The binder covers a largely helical face of the penicillinase repressor from Cellvibrionales, where aromatic and aliphatic side chains are bordered by loops bearing charged ones. It is an 80-residue minibinder with three helices. All structures and outcomes here come from computation, and none has been measured.

Target sequence: MANTKLPELSKAEFSLLHVLWKKQPLSVREIHERLDNDWAYTTTKTVLDRLVSKNMLHREAMHGVNVYRPAIGRAAGLAHWVRFIADKVFELEPAEVVNLFAKRKTYNDEEIAELRALLAEDEKSRKE

Starting binder sequence: NEDEDEDEFDEEEMEQFIKQLIAYDKPFFRAFIAVLRDYLKNGDFTTDREKKRGRRIRSFIRRAERVMKEADEEEKKAAQ

Structure prediction before any mutation:
Amino acid sequence: MANTKLPELSKAEFSLLHVLWKKQPLSVREIHERLDNDWAYTTTKTVLDRLVSKNMLHREAMHGVNVYRPAIGRAAGLAHWVRFIADKVFELEPAEVVNLFAKRKTYNDEEIAELRALLAEDEKSRKE
Amino acid sequence: NEDEDEDEFDEEEMEQFIKQLIAYDKPFFRAFIAVLRDYLKNGDFTTDREKKRGRRIRSFIRRAERVMKEADEEEKKAAQ
């Protein structure tokens, strides 16, 4: 399985991105309340600020409170796994697999469009 | 690859992939399973290749659900 590595994010870091992909922008407290783990508030803040330093989140002040937005799209994680499933389970072109995802309301039109773009770029790379 | 030998998954590789998905993003993993189930429900399985794909998808789903159930049971024991 060439180039099937997952993003360089821990499980905990990915959980924070998932919260923000569903609703943004959010403050530390709002993110903390939405997490399904046992972190202390200060741990949540520390990891969020670390993700900002890694360019995975954007931080801005709104009404005196820091809020966070994802810097990378949900589609980046999806593209990796869609490629694997398309190749190994479906034996279909990735575009056909994306069409299956497009039928679900879990992902909005922008996320589906980004996913298509990422998979098209990946296909170009595979022609080398 | 279209070779019959390469169409068979290494069971260890597939289980490791499933564990990876569950560990990194359980809600996303559930979305993948839902997509696979929709495909089985609404798909057209007339050719031999399509029927084999359906079998592979069912096998993947069964294995994925078993792995998740085992993970949930381990969490439940650790919480006691």

Each design alters binder residues in the best design so far, initially the starting binder, and is compared with it.

Would you expect Ala23→Leu and Tyr24→Phe, both in helix 1, to destabilise the complex?

Prediction: No, it is likely stabilised. Ala23 only grazes the target's Lys11, whereas leucine lies against Lys11 and Phe14. Tyr24 rests on the target's Trp81, whereas phenylalanine nestles among Phe14, Trp21, Arg74, Gly77, Leu78 and Trp81. Losing the hydroxyl may let the ring settle into this mostly nonpolar pocket, though either change could be responsible. Both are carried forward.

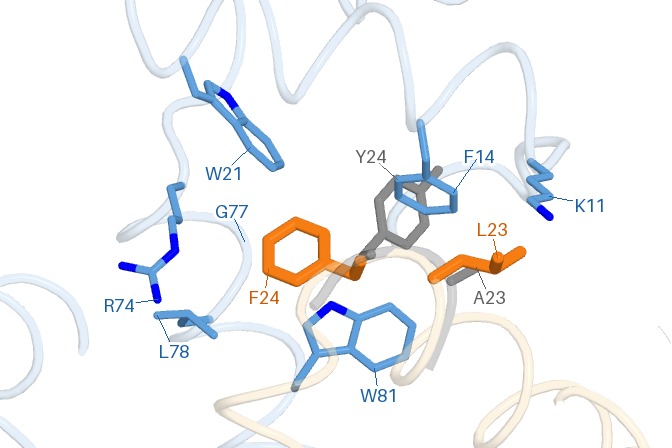
Tyr24→Phe and Ala23→Leu near target Lys11, Phe14, Trp21 and Trp81, with the old binder laid onto the new pose, old side chains gray, new ones orange and target residues blue. The close-ups each come from a single predicted structure, whose polar contacts are dashed; some don't hold up in repeat predictions, and the text doesn't count them.

Is Val35→Ile in helix 2, with Arg53→Met in helix 3, affinity-enhancing, affinity-reducing or affinity-neutral?

Prediction: Affinity-reducing. Isoleucine keeps valine's contacts with the target's Leu100 and Phe101 but loses Arg104. Methionine still touches the target's Phe90 but cannot replace arginine's hydrogen bond to its backbone, a plausible cost. Neither change is kept.

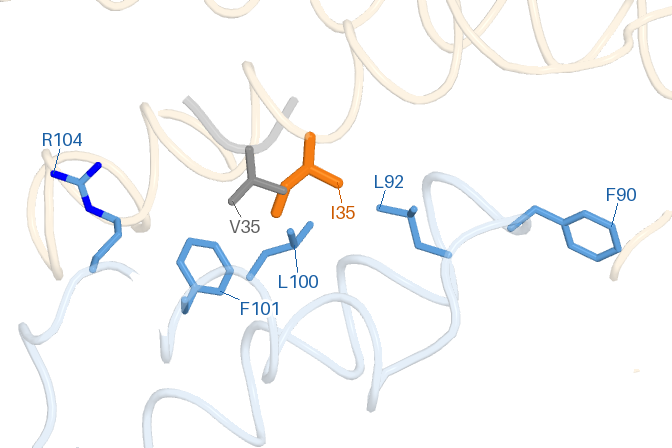
Val35→Ile beside target Leu100, Phe101 and Arg104.

In your opinion, do Leu23→Glu and Arg53→Lys push affinity up or down?

Prediction: Down, sharply. The model finds no reliable placement for this binder, so its contacts cannot be read. Glutamate puts a charge where leucine covered the target's Phe14, and lysine has less reach than arginine for bonding to the target's Phe90 backbone. Either could matter, and both are discarded.

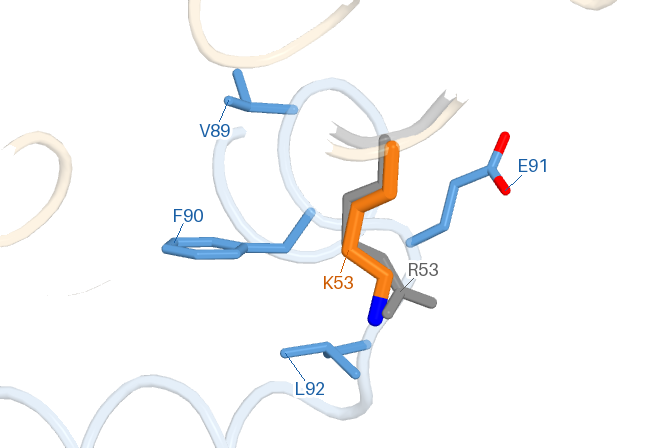
Arg53→Lys near target Phe90 and Glu91, with the variant laid onto the earlier design's pose.

Would you expect Glu13→Arg in helix 1 and Asp38→Glu in helix 2 to destabilise the complex?

Prediction: No, stability likely stays about the same. Position 13 makes no lasting target contact with either charge. At 38, both acids form a salt bridge with the target's Arg104, whose flexibility probably accommodates either length. The best design so far stands.

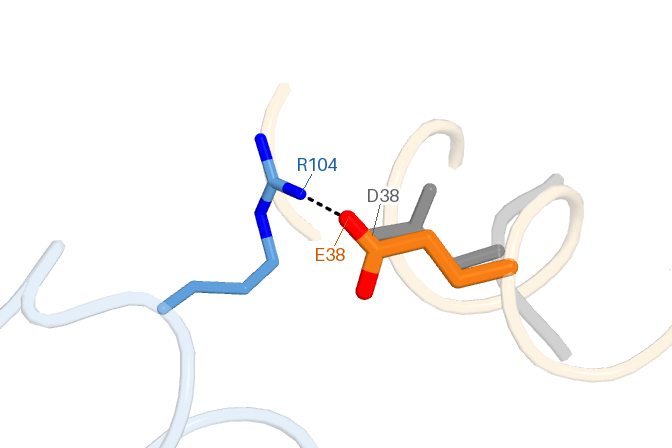
Asp38→Glu beside target Arg104.

How would you categorise the effect on affinity of Gln16→Arg, Phe32→Leu and Arg49→Lys, in helices 1, 2 and 3 respectively?

Prediction: Affinity-enhancing. Arg16, like glutamine, only brushes the target's Glu8. Leu32 remains against the target's Ile85 and Phe101 but gives up Phe90, and Lys49 loses arginine's faint contact with the target's Glu91. These contacts do not explain the gain. All three changes are carried forward.

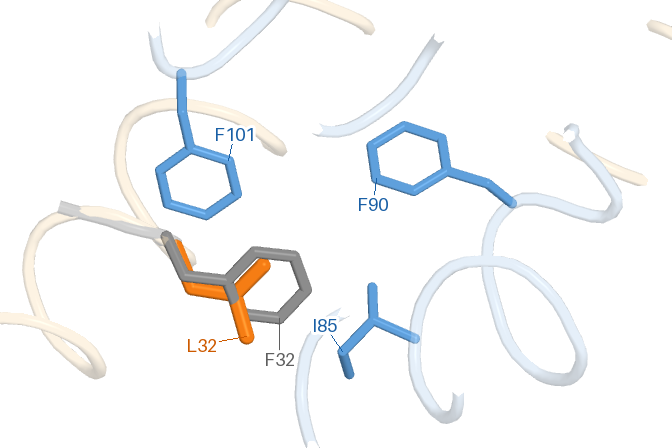
Phe32→Leu among target Ile85, Phe90 and Phe101.

Which way do Met14→Tyr, Arg16→Thr and Gln20→Lys, all in helix 1, move affinity?

Prediction: Down. Tyr14 keeps methionine's contact with the target's Phe84, adding Val89 and a hydrogen bond to the Lys88 backbone. Thr16 no longer reaches the target's Glu8. Lys20 forms a salt bridge with Glu8 but loses glutamine's hydrogen bond to the target's Leu9 backbone. An exposed salt bridge may be poor compensation for that bond. None of the changes is kept.

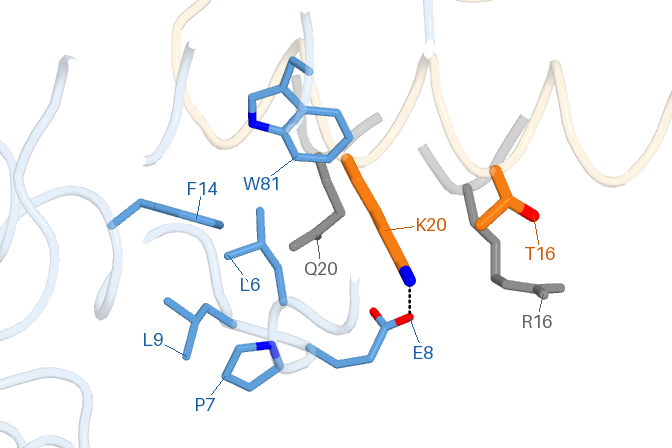
Gln20→Lys and Arg16→Thr near target Glu8, Leu9 and Trp81.

Would you expect Tyr39→Arg in helix 2 and Arg56→Gln in helix 3 to destabilise the complex?

Prediction: Yes, it is likely much less stable. Tyr39 covers the target's Phe90 and Leu100, while arginine turns to Glu91 and forms a salt bridge with Glu96. Gln56 touches the target's Phe90 but loses arginine's salt bridge with Glu91 and hydrogen bonds to the Val89 and Phe90 backbone. The new charge pairing apparently cannot replace the lost packing and backbone bonds. Both changes are dropped.

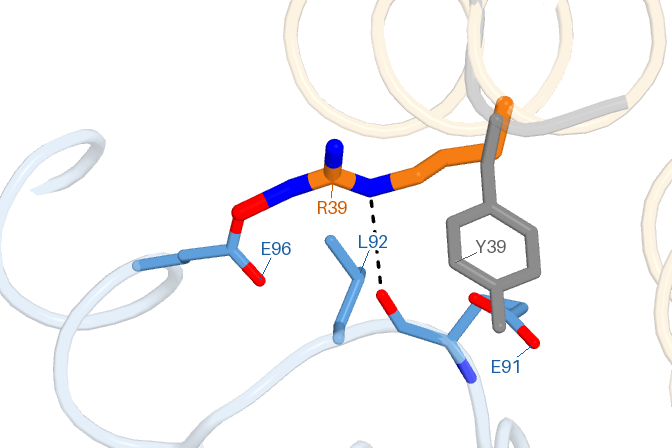
Tyr39→Arg near target Glu91, Leu92 and Glu96, with the old binder laid onto the new pose.

Do Leu21→Ala and Leu23→Tyr in helix 1, with Ala31→Val in helix 2, enhance affinity, reduce it or leave it alone?

Prediction: Affinity-reducing. Ala21 still meets the target's Trp81, and Tyr23 still meets Lys11 and Phe14. Val31 adds the target's Thr106 and Tyr107 to alanine's contact with Phe101. No partner is lost at these positions, so the cause is unclear, although alanine presumably buries less of Trp81 than leucine does. The changes are set aside.

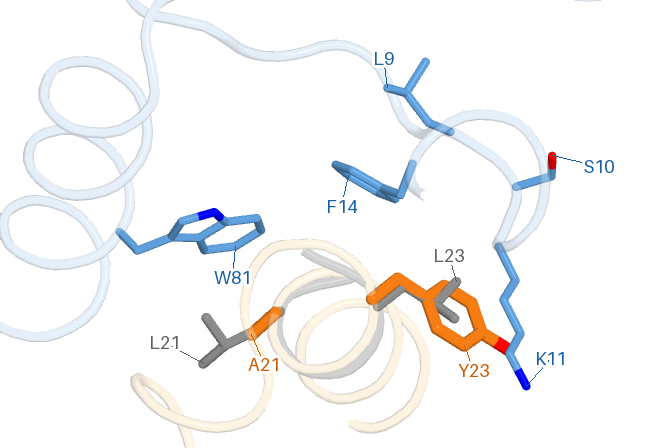
Leu23→Tyr and Leu21→Ala near target Lys11, Phe14 and Trp81.

What is your view of Leu32→Gln and Tyr39→Leu in helix 2: does affinity go up or down?

Prediction: Down. Gln32 leaves the target's Ile85 and Phe101, touching Trp81 and hydrogen bonding to Tyr107 instead. Leu39 retains the target's Phe90 but not Leu100, and the binder's Gln20 and Phe24 both lose Trp81. A polar amide probably suits this oily centre poorly, though the smaller residue at 39 may contribute. Neither change is kept.

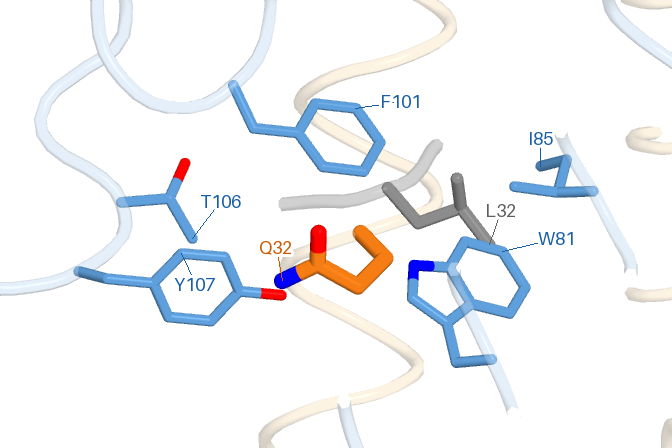
Leu32→Gln near target Trp81, Ile85, Phe101 and Tyr107.

Would you expect Phe9→Trp and Leu23→Met, in helix 1, to destabilise the complex?

Prediction: No, stability is likely little changed. Phe9 lies against the target's Phe84 and Lys88, while tryptophan only skims Lys88 and Val89. Methionine, also nonpolar and flexible enough to adapt, preserves leucine's contacts with the target's Lys11 and Phe14. The best design so far stands.

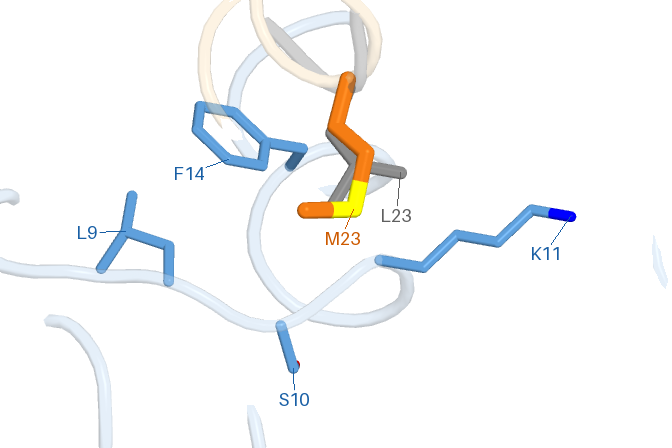
Leu23→Met beside target Lys11 and Phe14.

At the same positions, how would you categorise the effect of Phe9→Tyr and Leu23→Lys on affinity?

Prediction: Affinity-reducing. Tyr9 has no consistent target contact, and the binder's Arg56 loses its bond to the target's Val89 backbone. Lys23 still lies against the target's Lys11 and Phe14, but brings a positive charge near another. Since tryptophan at 9 also loses packing without a net cost, suspicion leans toward the lysine. Both changes are dropped.

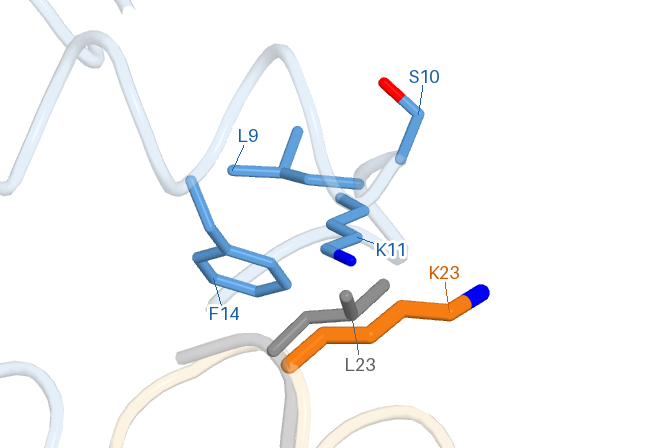
Leu23→Lys beside target Lys11 and Phe14.

Do you think Phe24→Tyr, Phe28→Val in helix 2 and Arg53→Ile push affinity up or down?

Prediction: Down, by a large margin. Tyr24 stays in the pocket and hydrogen bonds to the target backbone at Gly73, Arg74 and Gly77, but loses Leu78. Val28 lacks phenylalanine's reach to the target's Leu78 and Val82. Ile53 merely touches the target's Glu91, giving up arginine's backbone bonds and its contacts with Phe90 and Leu92. With several sites disturbed, no single change can be blamed, and none is kept.

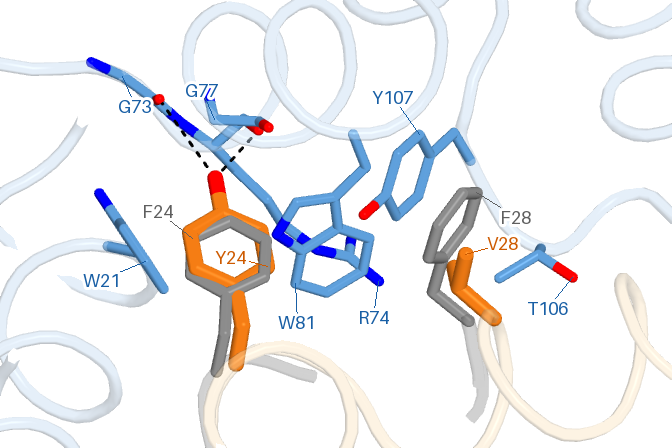
Phe24→Tyr and Phe28→Val near target Trp21, Gly77, Trp81 and Tyr107.

Would you expect Phe9→Leu in helix 1 and Pro27→Gln in helix 2 to destabilise the complex?

Prediction: No, it is likely stabilised. Leu9 keeps the target's Phe84 and releases Lys88. Pro27 has no regular partner, while glutamine just reaches the target's Tyr107. Such small differences hardly explain the gain, though replacing proline might let the start of helix 2 settle differently. Both changes are carried forward.

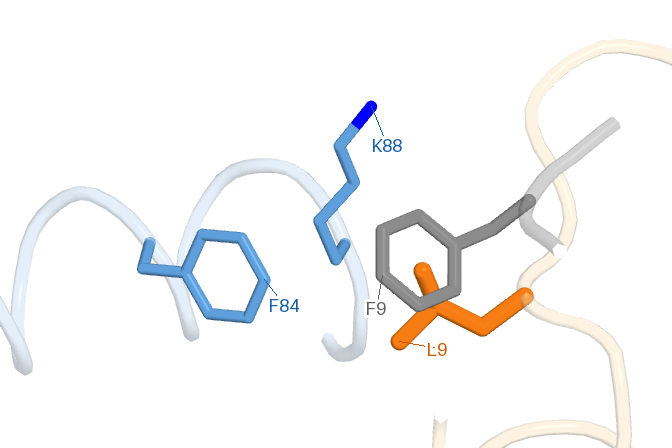
Phe9→Leu beside target Phe84 and Lys88.

Where would you place Phe24→Leu with Val35→Ile: affinity-enhancing, affinity-reducing or affinity-neutral?

Prediction: Strongly affinity-reducing. Leu24 keeps most of the pocket and gains the target's Leu6, but loses Trp81. Ile35 has the same target partners as valine, although nearby binder residues Ala34 and Tyr39 lose Arg104 and Leu100 respectively. A flat ring may fill the pocket in a way leucine cannot. Both changes are discarded.

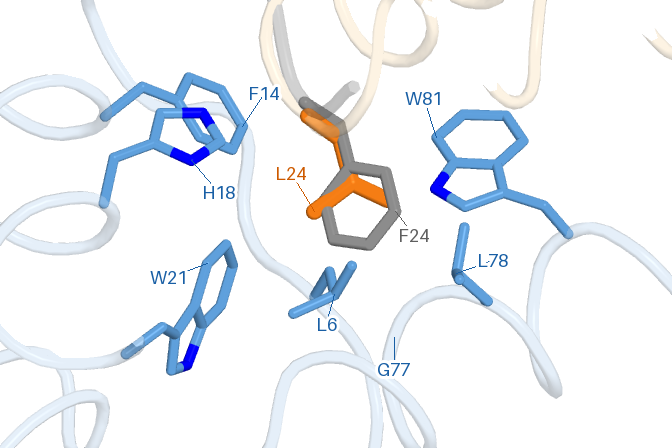
Phe24→Leu among target Phe14, Trp21, Leu78 and Trp81.

In your opinion, which way does affinity move with Phe17→Ile in helix 1 and Asp25→Glu in the following loop?

Prediction: Up. Isoleucine preserves phenylalanine's contacts with the target's Trp81 and Phe84. Glu25 retains aspartate's salt bridge with the target's Arg74 and adds a hydrogen bond to Tyr107, perhaps through its longer reach. The binder's Met14, Arg16 and Gln27 also settle against the target's Phe84, Glu8 and Thr106 respectively. The credit cannot be divided, and both changes are carried forward.

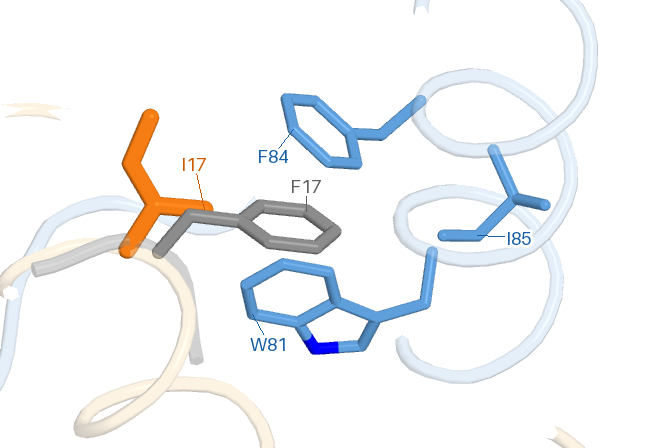
Phe17→Ile beside target Trp81, Phe84 and Ile85.

On this background, would you expect Val35→Ile and Arg53→Met to destabilise the complex?

Prediction: Yes, it is likely destabilised. Ile35 keeps the target's Leu100, Phe101 and Arg104. Met53 retains only the target's Phe90, losing Leu92 and the hydrogen bonds to the Phe90 and Glu91 backbone, which its side chain cannot donate. Neither change is kept.

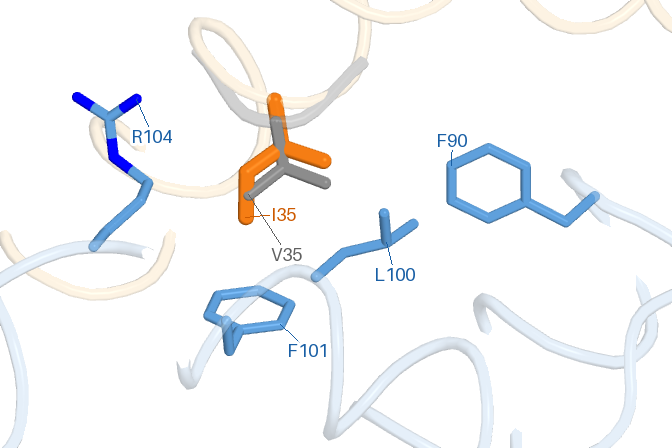
Val35→Ile near target Phe90, Leu100, Phe101 and Arg104.

How would you categorise the effect on affinity of Val35→Ile with Asn42→Asp, both in helix 2?

Prediction: About affinity-neutral. Isoleucine matches valine's contacts, and neither residue at 42 holds a target contact. Isoleucine thus seems tolerated, which suggests that Arg53→Met and Phe24→Leu account for most of the losses in the earlier pairings. The best design so far stands.

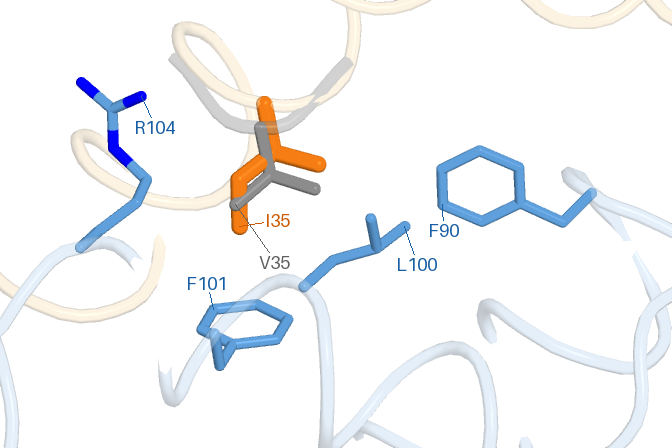
Val35→Ile beside target Leu100, Phe101 and Arg104.

The best design overall is the one that adds Phe17→Ile and Asp25→Glu to the retained Leu9, Arg16, Leu23, Phe24, Gln27, Leu32 and Lys49. It is predicted to bind far better than the starting binder, with a confidently modelled interface.

Final binder sequence: NEDEDEDELDEEEMERIIKQLILFEKQFFRALIAVLRDYLKNGDFTTDKEKKRGRRIRSFIRRAERVMKEADEEEKKAAQ

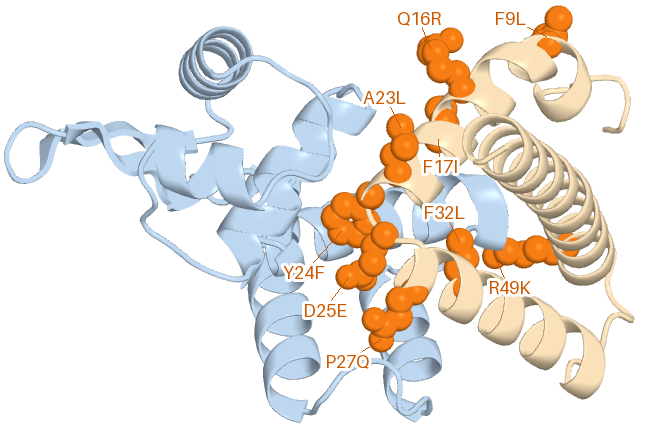
The whole final complex, with the target pale blue, the binder pale orange and side chains that differ from the start as orange spheres.

For this target, the predictions favor a continuous nonpolar centre. Binder position 24 does best as phenylalanine, in the pocket lined by the target's Phe14, Trp21, Leu78 and Trp81, with leucine or methionine at 23 covering Lys11 and Phe14. The binder's Ile17 and Leu21 cover the target's Trp81, while Phe28, Leu32, valine or isoleucine at 35, and Tyr39 span the surface from the target's Leu78 and Ile85 to Phe90 and Phe101.

Around that centre, they favor well-placed polar groups: binder Arg53 and Arg56 bonding to the target's Val89–Glu91 loop, Gln20 to its Leu9 backbone, Glu25 to its Arg74 and Tyr107, and either acid at 38 facing its Arg104. Binder positions 13 and 42 appear permissive. Although the changes always come in groups, the predictions argue against a charge at 23, a polar residue at 32, smaller side chains at 21, 24, 28 or 39, and replacing the arginines that hold the target's backbone.